Engineer: How does a small protein grip a site that mixes greasy helical side chains with a strand whose backbone needs hydrogen-bond partners? The target is an ATP-binding cassette domain-containing protein from Corynebacterium.

Target sequence: PQHNAVDTSQTVRDLVQTAAWLHGYSRSEARSAASEAIALVHLSDNEGDRFSSLSGGMQRRAMVAVGIAHRPDVLILDEPTSGLDPNHRASLLNIIRRLSEKTSVIMSTHISSDIEPTDRVLFLDSGHIVADVRSEELERKYGSIDAAFGQLTAGVI

Starting minibinder, our first reference: MPRLEAELQAIARALHLGGGHFSPRQVAIMERIRAIVIEYRRRHGERYVRIGGAFSPEAERTLEEVERIAAEHPDIPPEFIDAARILLRL

Backbone model:
């Protein structure tokens, strides 16, 4: 399957804990790291559920937990809300915002509503940064984030 | 060496992989895969994680090595291999 689709019979807990162990954590470290990561993505009530039984949005959140289980300094999210319905998109964005308080997060998106006024936005054109501004500045300069996207290429957070 | 094997089996059991009881050979193979993943992450920026991005050539080669080991040892739980696949694609 693709980057977003995983077919495993493991529970959420087992998947995240195994990922932490594969990063070099001891047994007790992996258990603790998994508990923290699962809580951070709001899946504590689902940790005993099979990954395959989760909704697509919840699976996306579980993948984030896998990625942060070893406590990286920087988390890069490539189109993280793509393909999610509005409720799951909102839930994931809230989680990403919370994570960004303690972890540096770089996010790419084609969706202007993923961007908050205080975000730093990098616009790329052919691999070059053509603008590097706060989102609220875009609204002031172009009238809306959508208008800014129309004048510029896709942004990165 | 018997203490290390016992510790590895306790780890595998605690992670609920394949019912929790693995032969010393199974544990050795699982640890070999772990070592491959650890080395890949050390070389390619364990401080950084990319989710949803393109699968790097180095990650592809590492995954191919893991898949080769998995094919040689079909008694390794597929769930363990799935976890490694997921992690290497980040």
């Amino acid at each position: 399957p693709q980057h977003n689709a995983v077919d495993t019979s493991q529970t959420v807990r087992d998947l995240v804990q195994t990922a932490a162990w594969l990063h070099g954590y001891s047994r007790s470290e992996a258990r603790s790291a998994a508990s923290e990561a699962i809580a951070l993505v709001h899946l504590s009530d689902n940790e005993g559920d099979r990954f395959s039984s989760l909704s697509g949005g919840m699976q996306r959140r579980a993948m984030v937990a896998v990625g942060i289980a070893h406590r990286p300094d920087v988390l890069i999210l490539d189109e993280p809300t793509s393909g999610l319905d509005p409720n799951h998109r909102a839930s994931l964005l809230n989680i990403i915002r919370r994570l960004s308080e303690k972890t540096s997060v770089i996010m790419s998106t084609h969706i202007s509503s993923d961007i908050e006024p205080t975000d730093r936005v990098l616009f790329l054109d052919s691999g070059h940064i053509v603008a590097d501004v706060r989102s609220e500045e875009l609204e002031r300069k172009y009238g809306s984030i959508d208008a800014a996207f129309g004048q510029l290429t896709a942004g990165v957070i | 060496m018997p203490r290390l094997e016992a510790e590895l089996q306790a780890i595998a059991r605690a992670l609920h992989l394949g019912g929790g009881h693995f032969s010393p050979r199974q544990v050795a193979i699982m640890e070999r895969i772990r070592a491959i993943v650890i080395e890949y992450r050390r070389r390619h920026g364990e401080r950084y994680v990319r989710i949803g991005g393109a699968f790097s050539p180095e990650a592809e080669r590492t995954l191919e090595e893991v898949e080769r080991i998995a094919a040689e040892h079909p008694d390794i739980p597929p769930e363990f291999i799935d976890a490694a696949r997921i992690l290497l694609r980040l």

Analyst: The binder pairs a strand with the target's Val74 to Asp78 and lays helices against the target's Thr18, Trp21 and Leu22. All structures and binding outcomes here are computed, not measured.

Engineer: Take binder edits Ala10 to Leu and Arg50 to Gly. Ala10 grazes target Arg27, and Arg50 rests on target Ile76. How would you characterise the outcome?

Analyst: Predicted binding is impaired, with no reliable pose. Glycine may loosen the pairing strand, though either edit could be responsible.

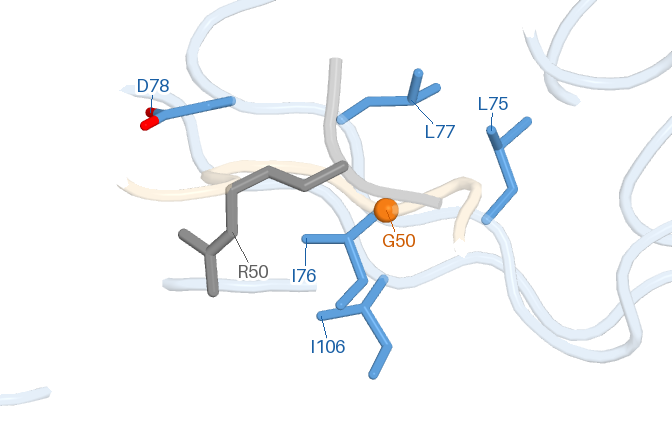
Binder Arg50 to Gly near target Ile76 and Asp78, with the old side chain gray, the new orange and target residues blue. Dashes in these pictures mark polar contacts in a single prediction; the discussion ignores those that don't recur across predictions.

Engineer: Would you expect Leu17 to Glu with Met30 to Glu to help? Leu17 has no consistent contact, and Met30 brushes target Trp21.

Analyst: No, they should hinder engagement. The model cannot place this mutant confidently, and such sparse contacts don't explain why.

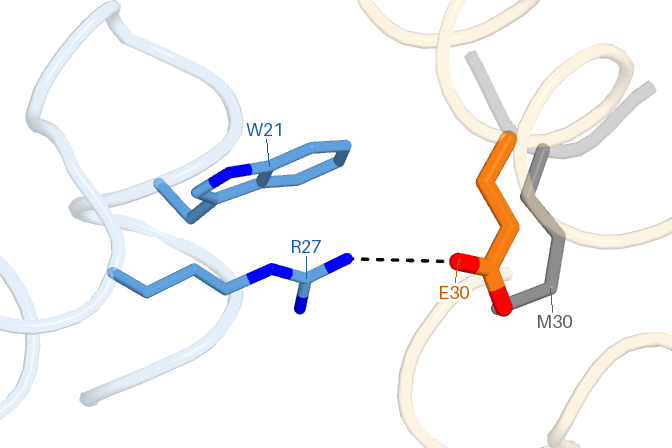
Met30 to Glu, with target Trp21 and Arg27.

Engineer: Is Glu46 to Arg with Val49 to Ser a gain-of-binding mutant? Glu46's backbone bonds to target His70. Val49 pairs with the target strand and touches its Gly67, Pro72 and Leu75.

Analyst: No, predicted binding is neutral, so the reference stays. The backbone bonds survive, and Arg46 reaches target His23. Ser49 hydrogen-bonds to target Gly67 and His70, perhaps offsetting lost packing on Leu75.

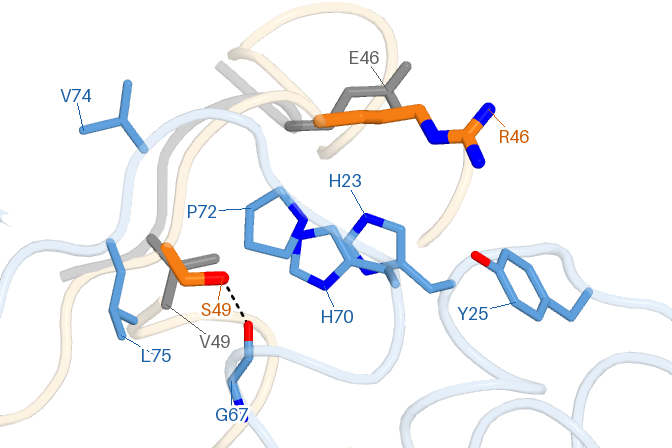
Val49 to Ser and Glu46 to Arg, with target His23, Gly67 and His70.

Engineer: What about Tyr48 to Val with Ala54 to Pro? Tyr48 lies against target Val74, while Ala54, in a loop, makes no regular contact.

Analyst: Predicted binding improves, and this becomes the reference. Val48 touches both Val74 and Ile76 on the target, and Pro54 skims its Asp78. Valine suits strands and proline stiffens loops, so either could contribute.

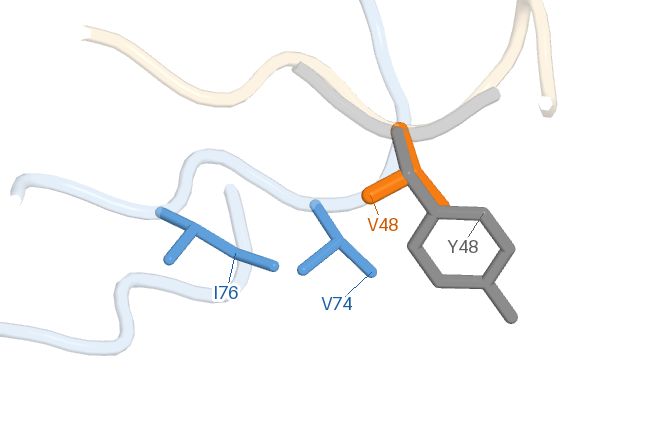
Tyr48 to Val, with target Val74 and Ile76.

Engineer: Would Leu8 to Tyr, Arg34 to Phe, Pro54 to Tyr and Leu90 to Trp help? On the target, Leu8 touches Trp21, Arg34 bonds to the backbone of Trp21, Gly24 and Tyr25, Pro54 skims Asp78, and Leu90 meets Met63 and Val66.

Analyst: No, they should hinder engagement severely, and no dependable pose emerges. Phenylalanine cannot replace arginine's hydrogen bonds at that target helix's end, and the added rings may crowd the interface.

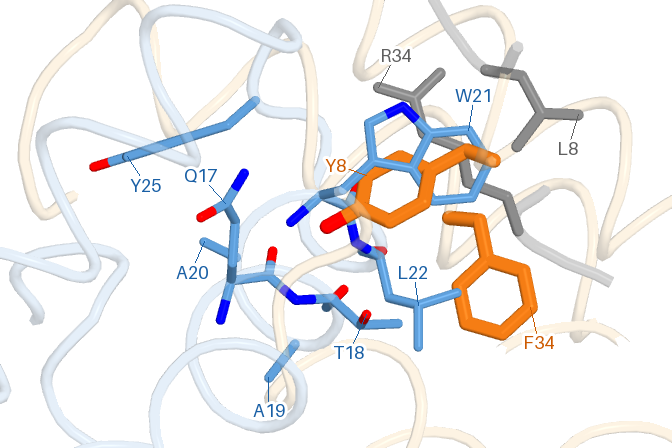
Arg34 to Phe and Leu8 to Tyr, with target Trp21, Leu22 and Tyr25.

Engineer: Do Glu7 to Lys, Met30 to Lys, Arg34 to Gln and Leu87 to Phe gain binding? Glu7 touches target Ser26 and Arg27, Met30 and Arg34 sit as before, and Leu87 nestles against target Ala19, Leu22 and His23.

Analyst: No, the prediction is a large loss, without a credible complex. Glutamine may be too short for Arg34's bonds, but the other edits cloud the blame.

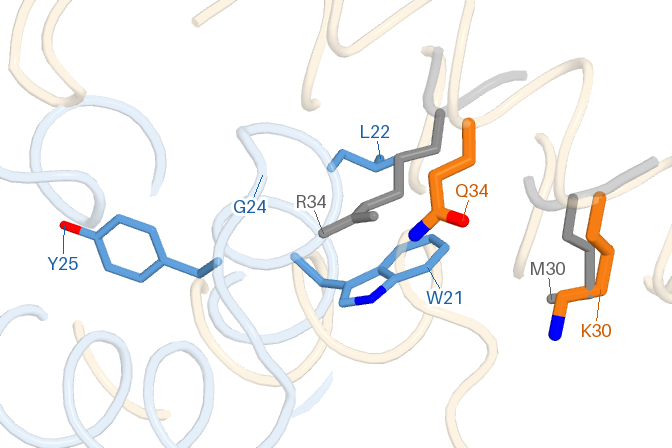
Arg34 to Gln and Met30 to Lys, with target Trp21, Gly24 and Tyr25.

Engineer: Characterise Leu17 to Ala, Val27 to Arg, Ile51 to Val and Ile86 to Glu. Leu17 grazes target Gln10 and Thr18, and Val27 has no lasting contact. Strand residue Ile51 meets target Val64, Leu75 and Leu77, while Ile86 meets target Val6, Thr8, Leu15 and Met63.

Analyst: Predicted binding is badly impaired, and placement is uncertain. Charge at 86 and a smaller side chain at 51 plausibly undermine two hydrophobic patches.

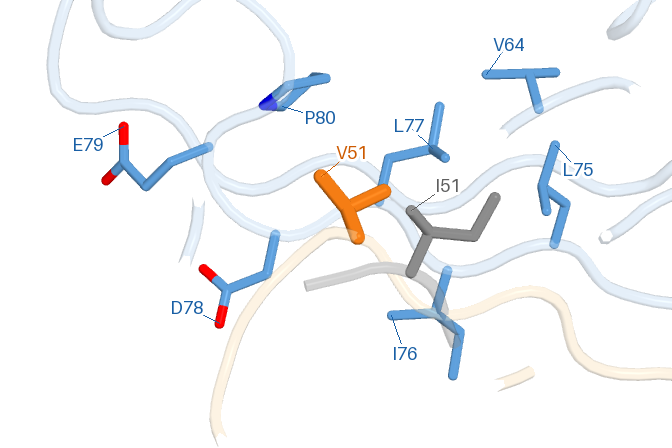
Ile51 to Val, with target Val64, Leu75 and Leu77.

Engineer: Would you expect Ile38 to Ala with Arg50 to Val to help? Ile38 covers target His23 and Gly24. Besides touching target Ile76, Arg50 now forms a salt bridge with Asp78.

Analyst: No, engagement should suffer greatly, with no convincing pose. Valine suits a strand but cannot pair charges, and alanine may leave a gap.

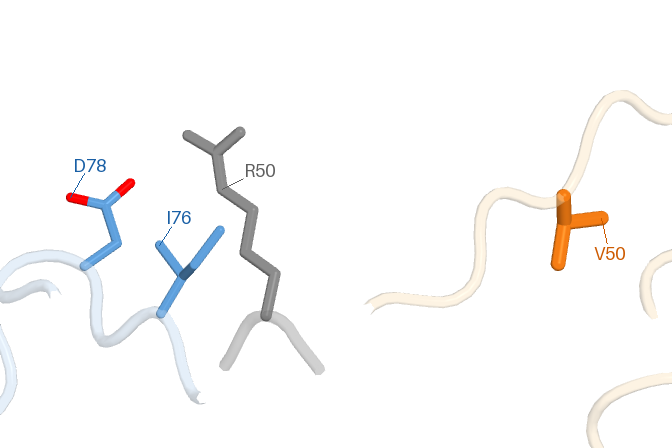
Arg50 to Val, with target Ile76 and Asp78.

Engineer: Should His16 to Phe with Ala83 to Ser count as a gain? His16 currently lacks a stable contact, and Ala83 touches target Thr18.

Analyst: Yes, it gains predicted binding and becomes the reference. Both new residues touch target Thr18, and Ser83 hydrogen-bonds to target Gln10. Extra packing or the small hydroxyl could outweigh contacts lost by binder Ala10 and Ile11.

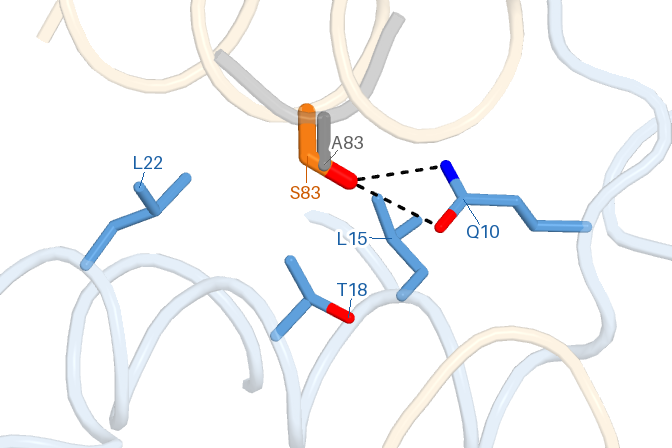
Ala83 to Ser, with target Gln10 and Thr18.

Engineer: How do Ile38 to Thr and Val48 to Leu fare? Ile38 lies over target His23 and Gly24, and Val48 over target Val74 and Ile76.

Analyst: Predicted binding is sharply impaired, with no trustworthy pose. Threonine may be too polar there, or leucine less suited to the strand.

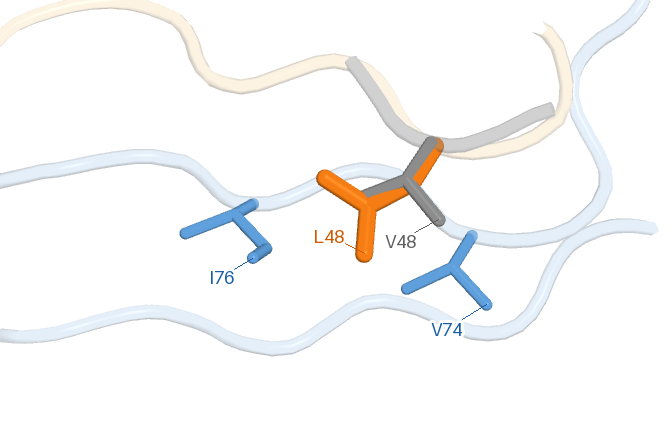
Val48 to Leu, with target Val74 and Ile76.

Engineer: Would Gln9 to Glu with Val27 to Asp help? Gln9 has no persistent contact, and Val27 just reaches target Arg27.

Analyst: Yes, they should help, and the mutant becomes the reference. Glu9 hydrogen-bonds to target Ser26, Ser28 and the Arg27 backbone, while Asp27 makes no firm contact. Both acids may complement that arginine's charge.

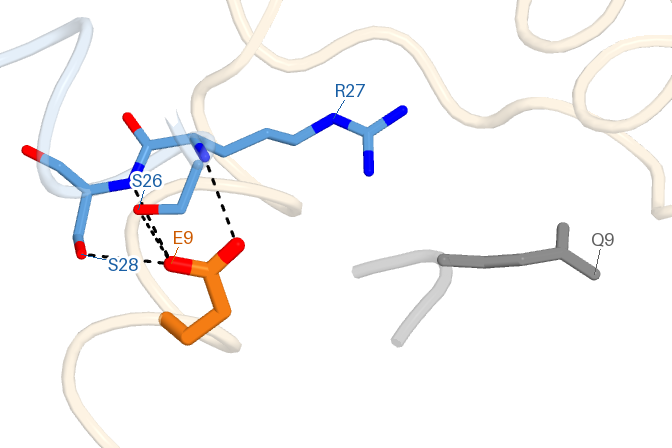
Gln9 to Glu, with target Ser26, Arg27 and Ser28.

Engineer: Are Glu9 to Asp, Leu17 to Met, Glu31 to Phe and Arg50 to Ile a gain? Glu9 makes those bonds. On the target, Leu17 brushes Gln10, Asp14 and Thr18, Glu31 touches Trp21, and Arg50 bridges to Asp78.

Analyst: No, they lose much predicted binding, leaving the pose unresolved. Isoleucine cannot form the salt bridge and aspartate may fall short, though neither is tested alone.

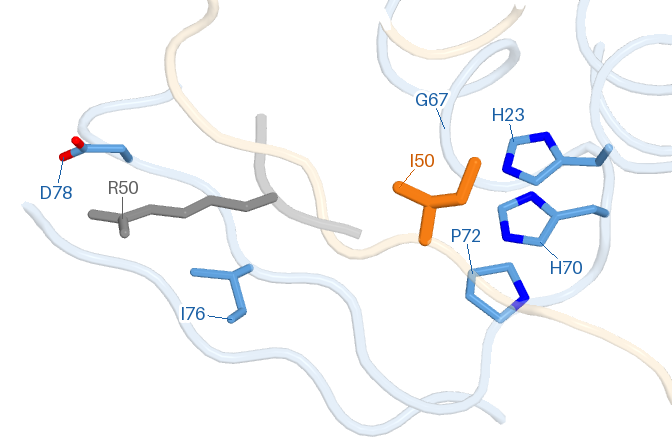
Arg50 to Ile, with target Ile76 and Asp78.

Engineer: Characterise Glu46 to Arg, Arg47 to Leu, Glu79 to Phe and Leu87 to Phe. On the target, Glu46 bonds to His70, Arg47 salt-bridges Asp73, Glu79 meets Gln10, and Leu87 sits against Ala19, Leu22 and His23.

Analyst: Predicted binding is heavily impaired, with no secure placement. Arg46 appears in the earlier neutral mutant, so suspicion falls on the lost salt bridge or the bulky rings.

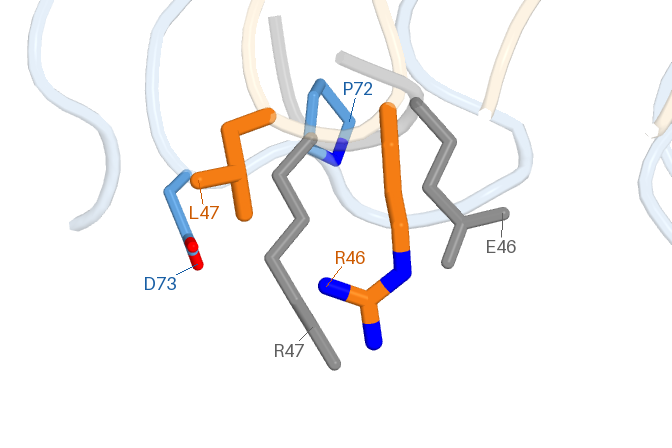
Arg47 to Leu and Glu46 to Arg, with target Pro72 and Asp73.

Engineer: Would Arg50 to Met with Leu87 to Gln help? Arg50 still holds target Ile76 and Asp78, and Leu87 keeps those same helix contacts.

Analyst: No, they should hinder engagement strongly, and no reliable complex forms in the model. Methionine offers length without charge, while glutamine probably sits poorly in a largely nonpolar spot.

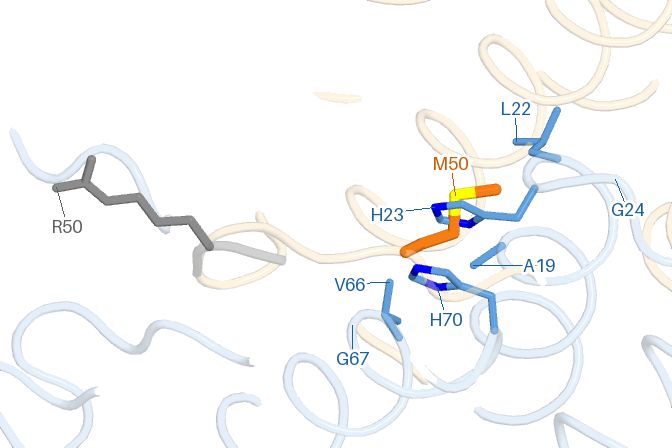
Arg50 to Met, with target Leu22, His23 and Val66.

Engineer: Are Arg13 to Leu, Phe16 to Tyr, Ile38 to Val and Leu87 to Val a gain? On the target, Arg13 crowds Arg27, Phe16 touches Thr18, Trp21 and Arg27, Ile38 covers His23 and Gly24, and Leu87 meets Ala19, Leu22 and His23.

Analyst: Yes, predicted binding rises, making this the reference. Leu13 and Tyr16 have no consistent contacts, and Glu9 loses several, but Leu17 settles on target Thr18 and Trp21. Val38 touches target Leu22 and His23, and Val87 keeps its predecessor's partners. Relief of charge repulsion may help, as may compact nonpolar packing.

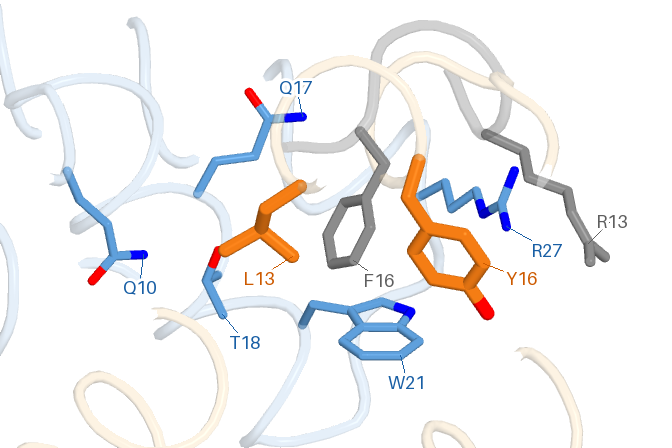
Phe16 to Tyr and Arg13 to Leu, with target Thr18, Trp21 and Arg27.

Engineer: Which design is best overall?

Analyst: That last mutant, with a confidently modelled interface and far better predicted binding than the start.

Final sequence: MPRLEAELEAIALALYLGGGHFSPRQDAIMERIRAIVVEYRRRHGERVVRIGGPFSPEAERTLEEVERIAAEHPDIPPEFIDSARIVLRL

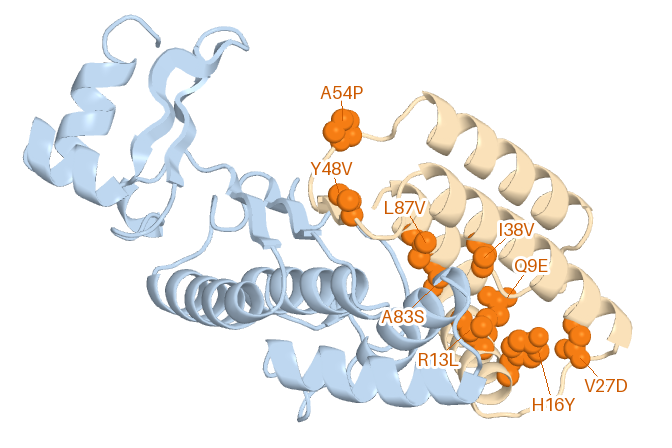
The final complex, target pale blue and binder pale orange, with side chains that differ from the start as orange spheres.

Engineer: What does this target want from a binder?

Analyst: The predictions favor a strand at binder positions 47 to 51 paired with the target's strand, with valine at 48, isoleucine at 51, and arginines at 47 and 50 facing target Asp73 and Asp78. Position 49 appears to accept valine or serine.

Against the target's Thr18 to His23, they favor nonpolar binder residues: Leu17, Val37, Val38, Phe80 and Val87, with Ile86 nearby on target Val6. Hydrogen bonds complete the grip, from binder Arg34 to the target backbone, Arg41 to target His23 and Ser83 to target Gln10.

They suggest avoiding replacement of Arg34, Arg47 or Arg50, polar side chains at 38, 86 or 87, a ring at 87, and positive charge beside target Arg27. Every mutant combines edits, so each single-position preference remains an inference.